A binder to this PIN domain-containing protein from Alphaproteobacteria faced a mixed chemical problem. The site was mostly helical, with oily side chains among acidic residues and polar loops. Covering nonpolar surface generally pays, but polar groups cut off from water need new partners.

Target sequence: MLLDTSVYLDVLQGRTPEAVDNLLTYRLCHHSAVCLAELSHVFGRLDPAHPETKSVLKAVAGTIEDIPAHRLHAPDATTWARAGMLAGLLFRLSHLPKGKGHERRFLNDALIFHQAGLLGAAVLTGNVGDFDYLNQLVPSVRVIFYRAAPGSRPPA

Starting nanobody sequence: EVQLVESGGGLVQAGGSLRLSCAASGSTYPSLSQRWYRQAPGKQRELVASIILLDITYYVDSVKGRFTISRDNAENTLYLQMNSLKPEDTAVYYCWDLVNLFGFSFYWGQGTQVTVSS

The two are predicted to dock like this:
Amino acid sequence: MLLDTSVYLDVLQGRTPEAVDNLLTYRLCHHSAVCLAELSHVFGRLDPAHPETKSVLKAVAGTIEDIPAHRLHAPDATTWARAGMLAGLLFRLSHLPKGKGHERRFLNDALIFHQAGLLGAAVLTGNVGDFDYLNQLVPSVRVIFYRAAPGSRPPA
Amino acid sequence: EVQLVESGGGLVQAGGSLRLSCAASGSTYPSLSQRWYRQAPGKQRELVASIILLDITYYVDSVKGRFTISRDNAENTLYLQMNSLKPEDTAVYYCWDLVNLFGFSFYWGQGTQVTVSS
């Protein structure tokens, strides 16, 4: 399985169903460098004055350094170009308003999706909306959807 | 390996309080994510509360305002303060810990019984 960023966030936030936690433990997982960038952005926004921020950042850095290199995949230049074109198509089909930053919304999802195609891997995601569009346009890439556990949580 | 041991369960009358503890050994603290689950007889195991980075907490609606998840990173211990207990809170309570985010190394405690009598 190649994982979308929503999986990591839902695991951290305690929102993955038990069946998904079991799937993550049992199945071979691949990691996209796109997800590392998105997760690093979330951690880079942590308040530096918070007493735990330094220790959290150190723990995250340690888990990243421990990823086996053969399970961590960076997109090559061709993958970037193809993902850019697919993301542009998705933006057009989404009818999202222009000029509000939505033009780049689909790029990371398209990168992950195309990487899964190259690996012959299914994508696991809790982001049904974006990956449902991707799956309809490129049905050869299999997507496994889950719904995050209900309840209140703070914003990211 | 990581081992998680729950304690503080028992029998309590409705309206009473209990404090559950989960002591971790071999864990890398601070943990990025920790959870309490419960399983009532004949029911599926359900999430009760979670605590994540910077002590951000989440609660299922049925316990919100009554239960408080907390942790002491210096003691490698997770807590669940349970107030205003109801008979429907009767369950085996389990702690859960994420040891490695990208390896998805999840560890479960053995559980502690909580029984709330009317």

Every structure here was modeled, and each verdict on binding was a prediction drawn from a computed interface rather than a measurement. Residues were numbered sequentially along each chain, not by an antibody scheme. Each step edited the working design, the best nanobody so far, and its edits were carried forward only if they improved on it.

## Step 1: CDR2 and CDR3

The edits were asparagine in place of Leu54, which touched target Leu46, His50, Glu52 and Val56, and leucine in place of Phe102. That ring nestled among target Tyr8, His31, Leu36, Leu39, Thr63, Ile64 and Ile67. In the model, association seemed to deteriorate sharply. No reliable pose emerged. Leucine may have underfilled the ring's pocket, though the polar asparagine could also have contributed.

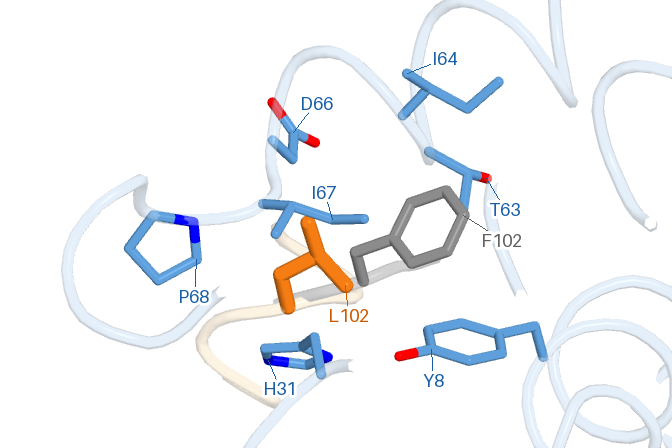
Leucine (orange) in place of Phe102 (gray), with target residues in blue, including Tyr8, His31, Ile64 and Ile67. These views use one predicted model apiece and draw its polar contacts as dashes; the text counts only contacts that most of the models share.

## Step 2: All three loops

Methionine went in place of Gln34, proline in place of Leu53, glycine in place of Leu54 and histidine in place of Phe106. Gln34 had no steady contact, Leu53 met target Phe43 and Leu46, Leu54 lay as before, and Phe106 met target Val11 and Asp21. With these edits adopted, the target was predicted to be held more tightly, and all four were kept.

Pro53 rested on target Val56, Gly54 and His106 only grazed the target, and Met34 made no steady contact. Binder Arg35 lost its salt bridge to target Asp21. The contacts did not explain the gain, although proline and glycine may have suited the CDR2 turn.

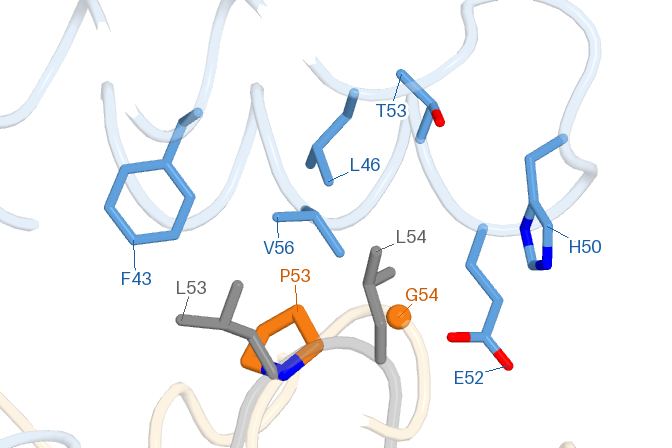
Proline in place of Leu53 and glycine in place of Leu54, near target Phe43, Leu46, Glu52 and Val56.

## Step 3: Positions 58 and 99

This step put asparagine in place of Tyr58, which leaned on target Ser152, and threonine in place of Val99, which had no steady contact. Predicted affinity fell steeply. The variant could not be placed with confidence, leaving the cause open. Valine may have supported CDR3 from within, a role that target contacts would not reveal.

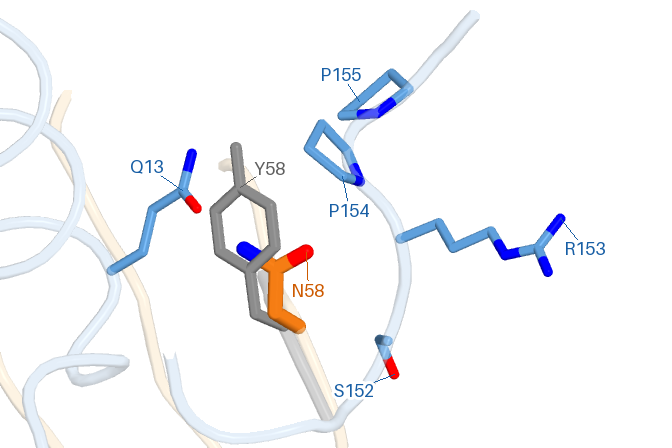
Asparagine in place of Tyr58, overlaid on the earlier pose near target Gln13, Ser152 and Arg153.

## Step 4: Neighbors in CDR1

Alanine went in place of Leu32, which brushed target Leu12, Ala59, Val60 and Thr63, and tyrosine in place of Ser33. The serine sat against target Leu12 and hydrogen-bonded to its backbone. The predicted effect on binding was strongly unfavorable. No dependable pose was found. A large ring probably could not reproduce serine's close approach, and alanine offered less nonpolar cover.

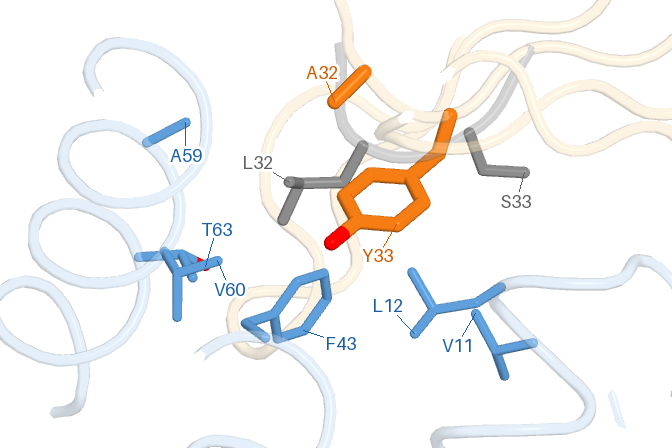
Tyrosine in place of Ser33 and alanine in place of Leu32, overlaid on the earlier pose near target Leu12, Ala59 and Val60.

## Step 5: Positions 30 and 33

The edits were threonine in place of Pro30, which touched target Ser55 and Ala59, and aspartate in place of Ser33, the partner of target Leu12. Computed affinity moved far downward. The model settled on no clear pose. Aspartate, though small, normally cannot donate a hydrogen bond and is costly to bury; losing proline may also have loosened CDR1.

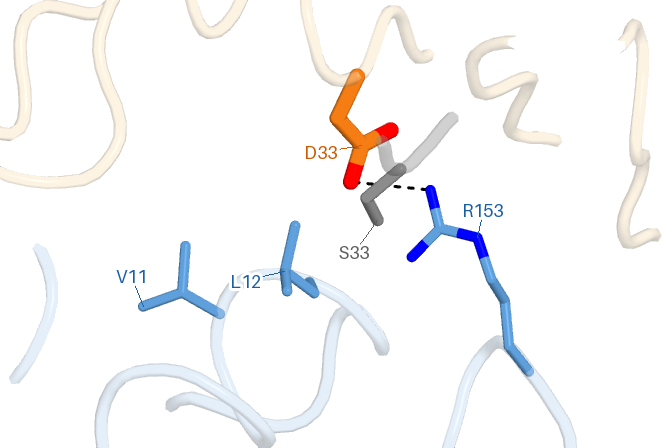
Aspartate in place of Ser33, near target Val11, Leu12 and Arg153.

## Step 6: Positions 35 and 104

Lysine went in place of Arg35, which hydrogen-bonded to the backbone of target Val11 and lay against target Gly14. Leucine went in place of Phe104, which covered target Val11, Asp21 and Leu24. Set against the working design, the variant was a much weaker predicted binder. Its placement was uncertain. Both edits preserved general character, so shape probably mattered: lysine lacks arginine's flat array of donors, and leucine lacks a broad ring.

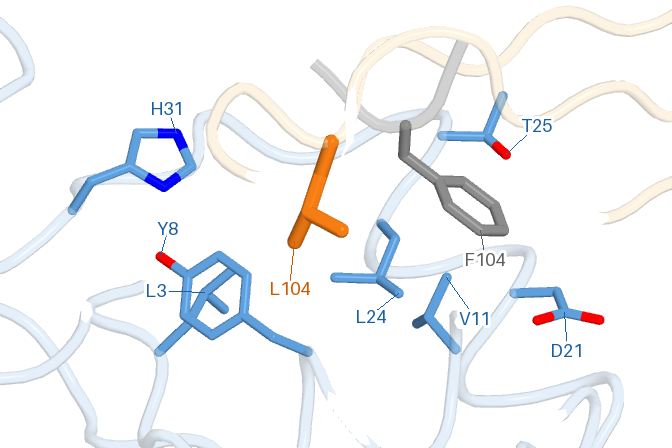
Leucine in place of Phe104, near target Val11, Asp21 and Leu24.

## Step 7: Positions 35 and 59

Next came valine in place of Arg35, the partner of target Val11, and glutamine in place of Tyr59, whose backbone hydrogen-bonded to that of target Ser152. Modeled association seemed to deteriorate badly. No trustworthy pose resulted. Glutamine could in principle keep a backbone bond, whereas valine could not replace arginine's side-chain donors, making position 35 the likelier cause.

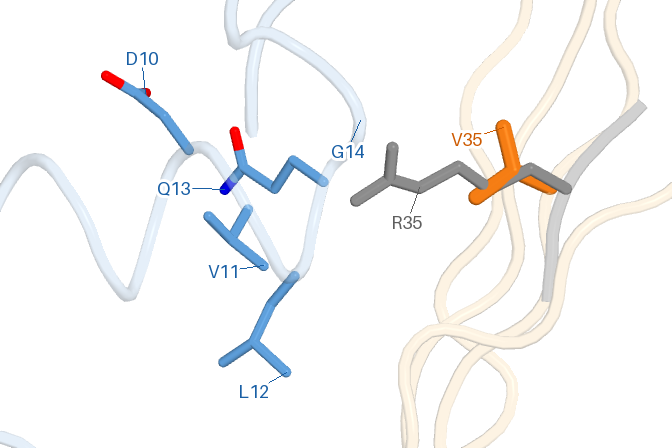
Valine in place of Arg35, overlaid on the earlier pose near target Val11 and Gly14.

## Step 8: Positions 59 and 101

Glycine went in place of Tyr59, the backbone partner of target Ser152, and proline in place of Leu101. The leucine touched target Tyr8, Val11 and Leu12, and its backbone bonded to target Thr63. Were these edits adopted, the target was expected to be held far more weakly. The pose was unresolved. Proline removes a backbone donor and shortens the nonpolar reach, while glycine may have slackened CDR2.

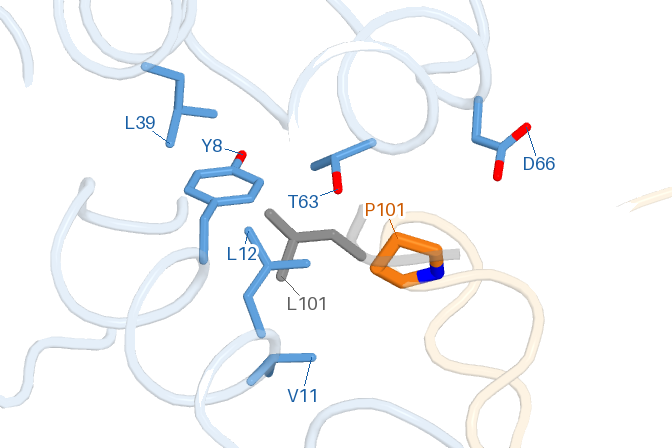
Proline in place of Leu101, near target Tyr8, Val11, Leu12 and Thr63.

## Step 9: Positions 58 and 103

The edits were asparagine in place of Tyr58, still against target Ser152, and leucine in place of Gly103, which had no steady contact. Predicted affinity rose, and both joined the working design.

Asn58 hydrogen-bonded to the backbone of target Gln13, binder Ser50 gained contact with that residue, and Leu103 skimmed target Asp66, Pro68 and Arg71. A compact amide plausibly suited this polar edge. Since step 3 included the same asparagine, either threonine had hurt there or leucine helped here, or both.

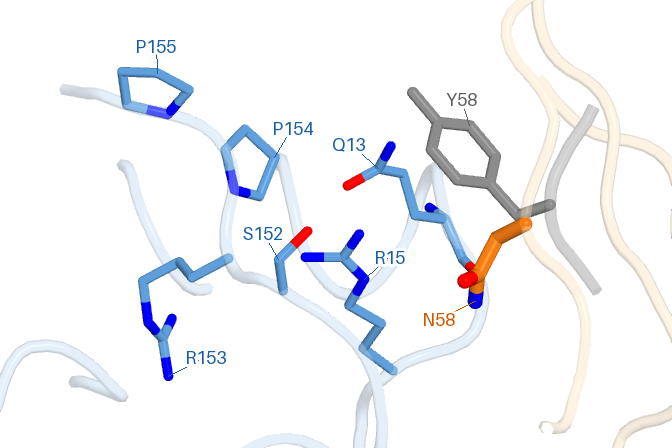
Asparagine in place of Tyr58, near target Gln13, Arg15 and Ser152.

## Step 10: Positions 33 and 104

Alanine went in place of Ser33, the partner of target Leu12, and serine in place of Phe104, which lay over target Val11, Asp21 and Leu24. The computed effect was highly unfavorable. No convincing pose remained. One edit removed a hydroxyl and the other most of a nonpolar surface, and either loss might have sufficed.

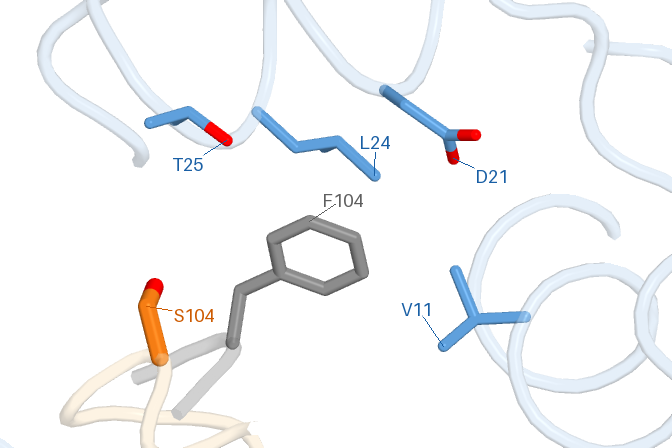
Serine in place of Phe104, overlaid on the earlier pose near target Val11, Asp21 and Leu24.

## Step 11: Positions 29 and 103

This step put arginine in place of Tyr29, which touched target Ala59, and proline in place of Leu103, lightly against target Asp66, Pro68 and Arg71. Predicted affinity moved sharply downward.

The pose shifted. Arg29 formed a salt bridge with target Asp66, and binder Arg35 gained bonds to target Thr16 and Asp21. However, Pro103 made no steady contact, and CDR1 lost nonpolar contacts and the Ser33 bond to target Leu12. Exposed charge pairs apparently could not repay those losses.

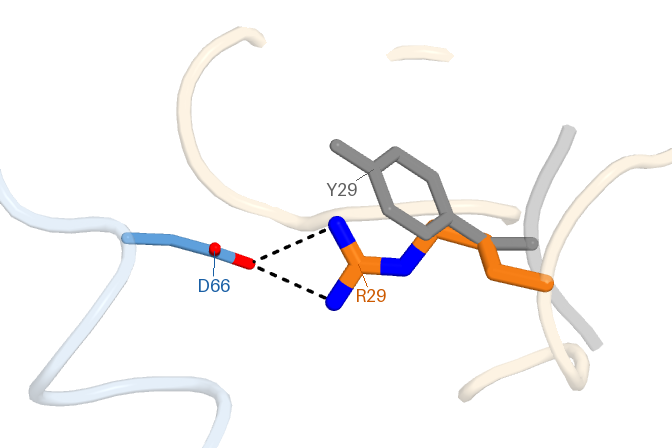
Arginine in place of Tyr29 near target Asp66, with the old binder overlaid on the new pose.

## Step 12: Positions 35, 50, 104 and 106

Histidine went in place of both Arg35 and Ser50, which bonded to the backbones of target Val11 and Gln13, respectively. Threonine went in place of both Phe104, over target Val11, Asp21 and Leu24, and His106, without steady contact. The variant was modeled as a far weaker binder than the working design. It had no credible pose. Disturbing two backbone bonds and an aromatic contact together probably cost too much.

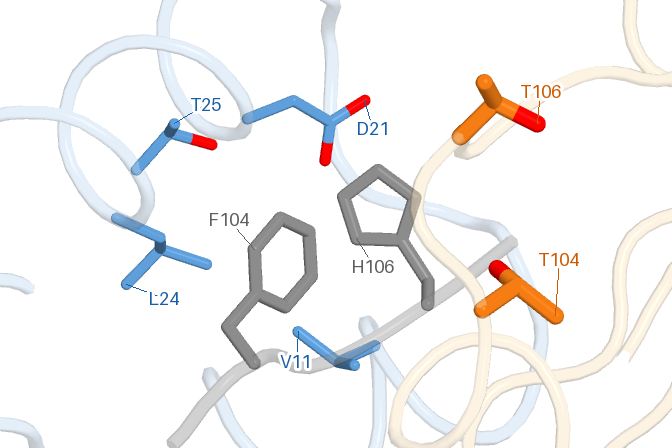
Threonine in place of Phe104 and His106, overlaid on the earlier pose near target Val11, Asp21, Leu24 and Thr25.

## Step 13: Revisiting starting residues

Leucine went in place of Pro53, which touched target Phe43 and Val56, and in place of Gly54, which grazed target Leu46 and Glu52. Tyrosine went in place of Asn58, bonded to target Gln13, and glycine in place of Leu103, near target Pro68. Predicted association seemed to deteriorate greatly.

Leu54 regained its original contacts and Tyr58 bonded to target Gln13, but Leu53 met only target Val56 and Gly103 had no steady partner. Binder Asp55 also approached target Glu52, a like charge. Only Met34 and His106 now differed from the start, so the reverted group apparently mattered, despite the restored contacts.

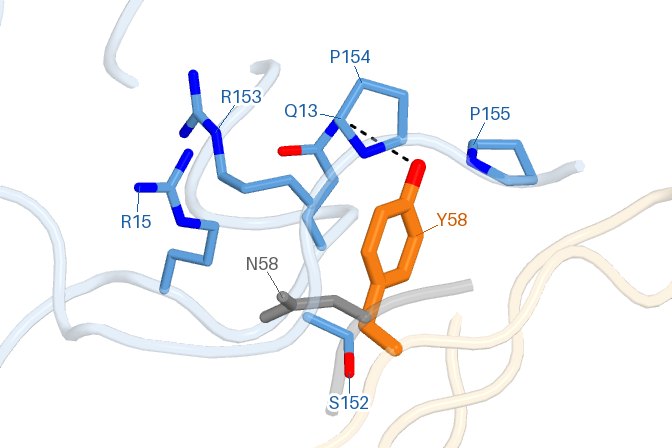
Tyrosine in place of Asn58, near target Gln13, Ser152 and Pro154.

## Step 14: Positions 52 and 105

The edits were glycine in place of Ile52, which pressed on target Leu12, and arginine in place of Ser105, which had no steady contact. Should they be adopted, the model suggested, the target would be held more tightly. Both were carried forward.

Gly52 only brushed target Leu12, and Arg105 found no steady partner. The pose shifted, moving binder Leu32 from target Val60 onto Leu12 and Ala59, and restoring the salt bridge between binder Arg35 and target Asp21. Removing bulk may have let the neighbors settle, although arginine's charge could also have helped near this acidic surface.

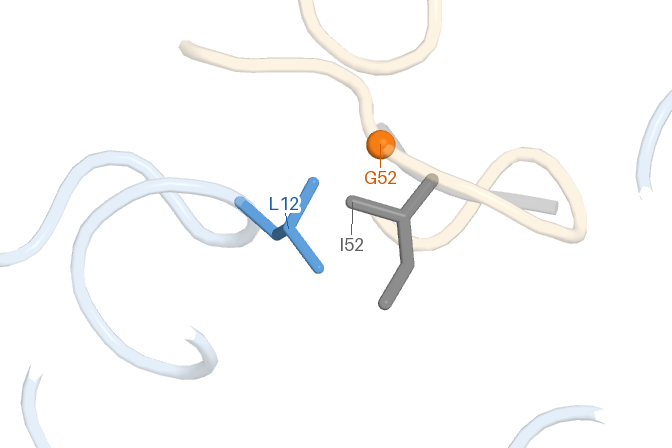
Glycine in place of Ile52, beside target Leu12.

## Step 15: Positions 29, 35, 58 and 98

Glutamine went in place of Tyr29, against target Ala59 and Gly62, and lysine in place of Arg35, bonded to target Val11 and Asp21. Isoleucine went in place of Asn58, now only skirting the loop around target Gly14, and phenylalanine in place of Leu98, against target Val11. Expected affinity fell heavily. The binder could not be reliably positioned. Lysine again may have been a poor substitute for arginine, and the added ring may have crowded target Val11.

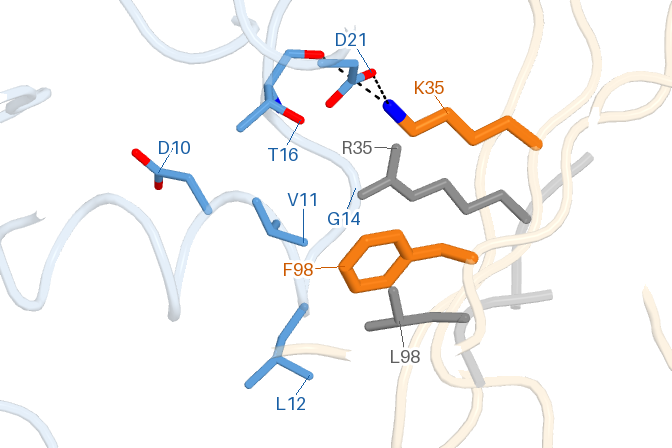
Lysine in place of Arg35 and phenylalanine in place of Leu98, near target Val11, Gly14 and Asp21.

## Step 16: Positions 33, 55, 58 and 101

Glycine went in place of Ser33, bonded to target Leu12, and asparagine in place of Asp55, close to target Glu52. Histidine went in place of Asn58, near target Gln13, and alanine in place of Leu101, against target Tyr8, Val11 and Leu12. The predicted effect was severely unfavorable.

Asn55 removed the like-charge pairing, and His58 touched only lightly. Gly33 lost the hydrogen bond, and Ala101 kept only target Leu12. Those losses probably outweighed any electrostatic relief.

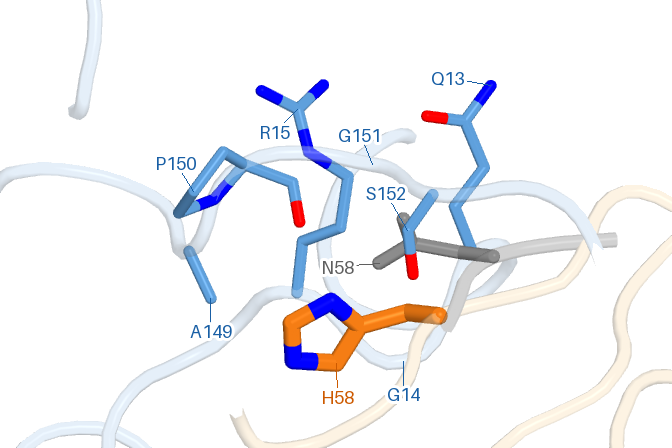
Histidine in place of Asn58, near target Gln13, Gly14 and Ser152.

## Step 17: Positions 33 and 58

The edits were tryptophan in place of Ser33, the partner of target Leu12, and tyrosine in place of Asn58, at the edge of the interface near target Gln13. Modeled affinity moved a long way downward.

Trp33 bonded to the backbones of target Val11 and Leu12, and Tyr58 rested on target Gly151 and Ser152. Yet the pose shifted, and binder Leu32, Arg35 and Ser50 each lost an interaction. The rings seemed to gain contacts at their neighbors' expense.

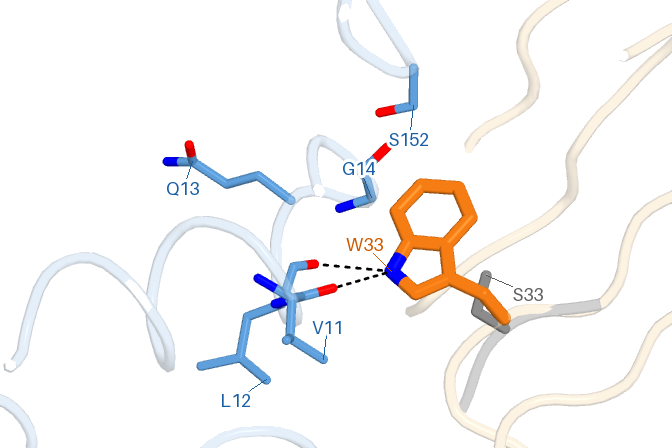
Tryptophan in place of Ser33 near target Val11, Leu12 and Gln13, with the old binder overlaid on the new pose.

## What the predictions favored

The best design came from step 14 and combined the edits of steps 2, 9 and 14. It had a confidently modeled interface and was predicted to bind far better than the start.

Final nanobody sequence: EVQLVESGGGLVQAGGSLRLSCAASGSTYPSLSMRWYRQAPGKQRELVASIGPGDITNYVDSVKGRFTISRDNAENTLYLQMNSLKPEDTAVYYCWDLVNLFLFRHYWGQGTQVTVSS

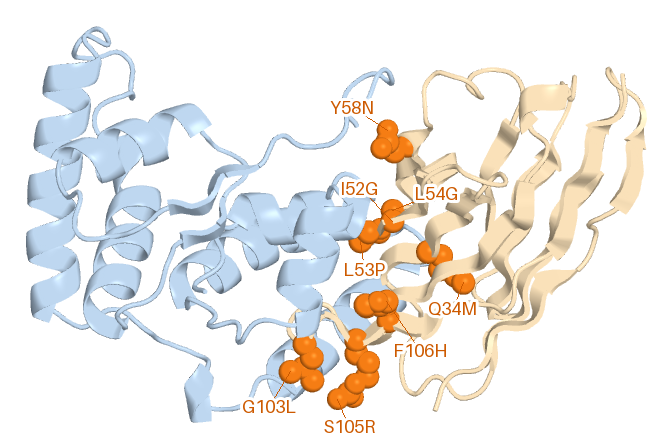
The final complex, with the target pale blue, the binder pale orange and side chains changed from the start as orange spheres.

Because edits always came in groups, individual preferences remained inferences. The predictions favored a nonpolar CDR3, with Phe102 in the pocket around target Tyr8 and Ile64, Phe104 over target Val11 and Leu24, and Leu98 and Leu101 against target Val11. Alongside it, they favored precise hydrogen bonding to the backbone from target Val11 to Gln13, using the binder's long Arg35 and small Ser33 and Ser50. Salt bridges from binder Arg35 and Arg45 reached target Asp21 and Glu18.

Around this core, the models preferred a compact CDR2, with Gly52, Pro53, Gly54 and Asn58, and a leucine at binder position 103. They argued against shrinking the nonpolar anchors, replacing Ser33 or Arg35, and adding bulk or charge pairs that displaced the binder from the target's backbone.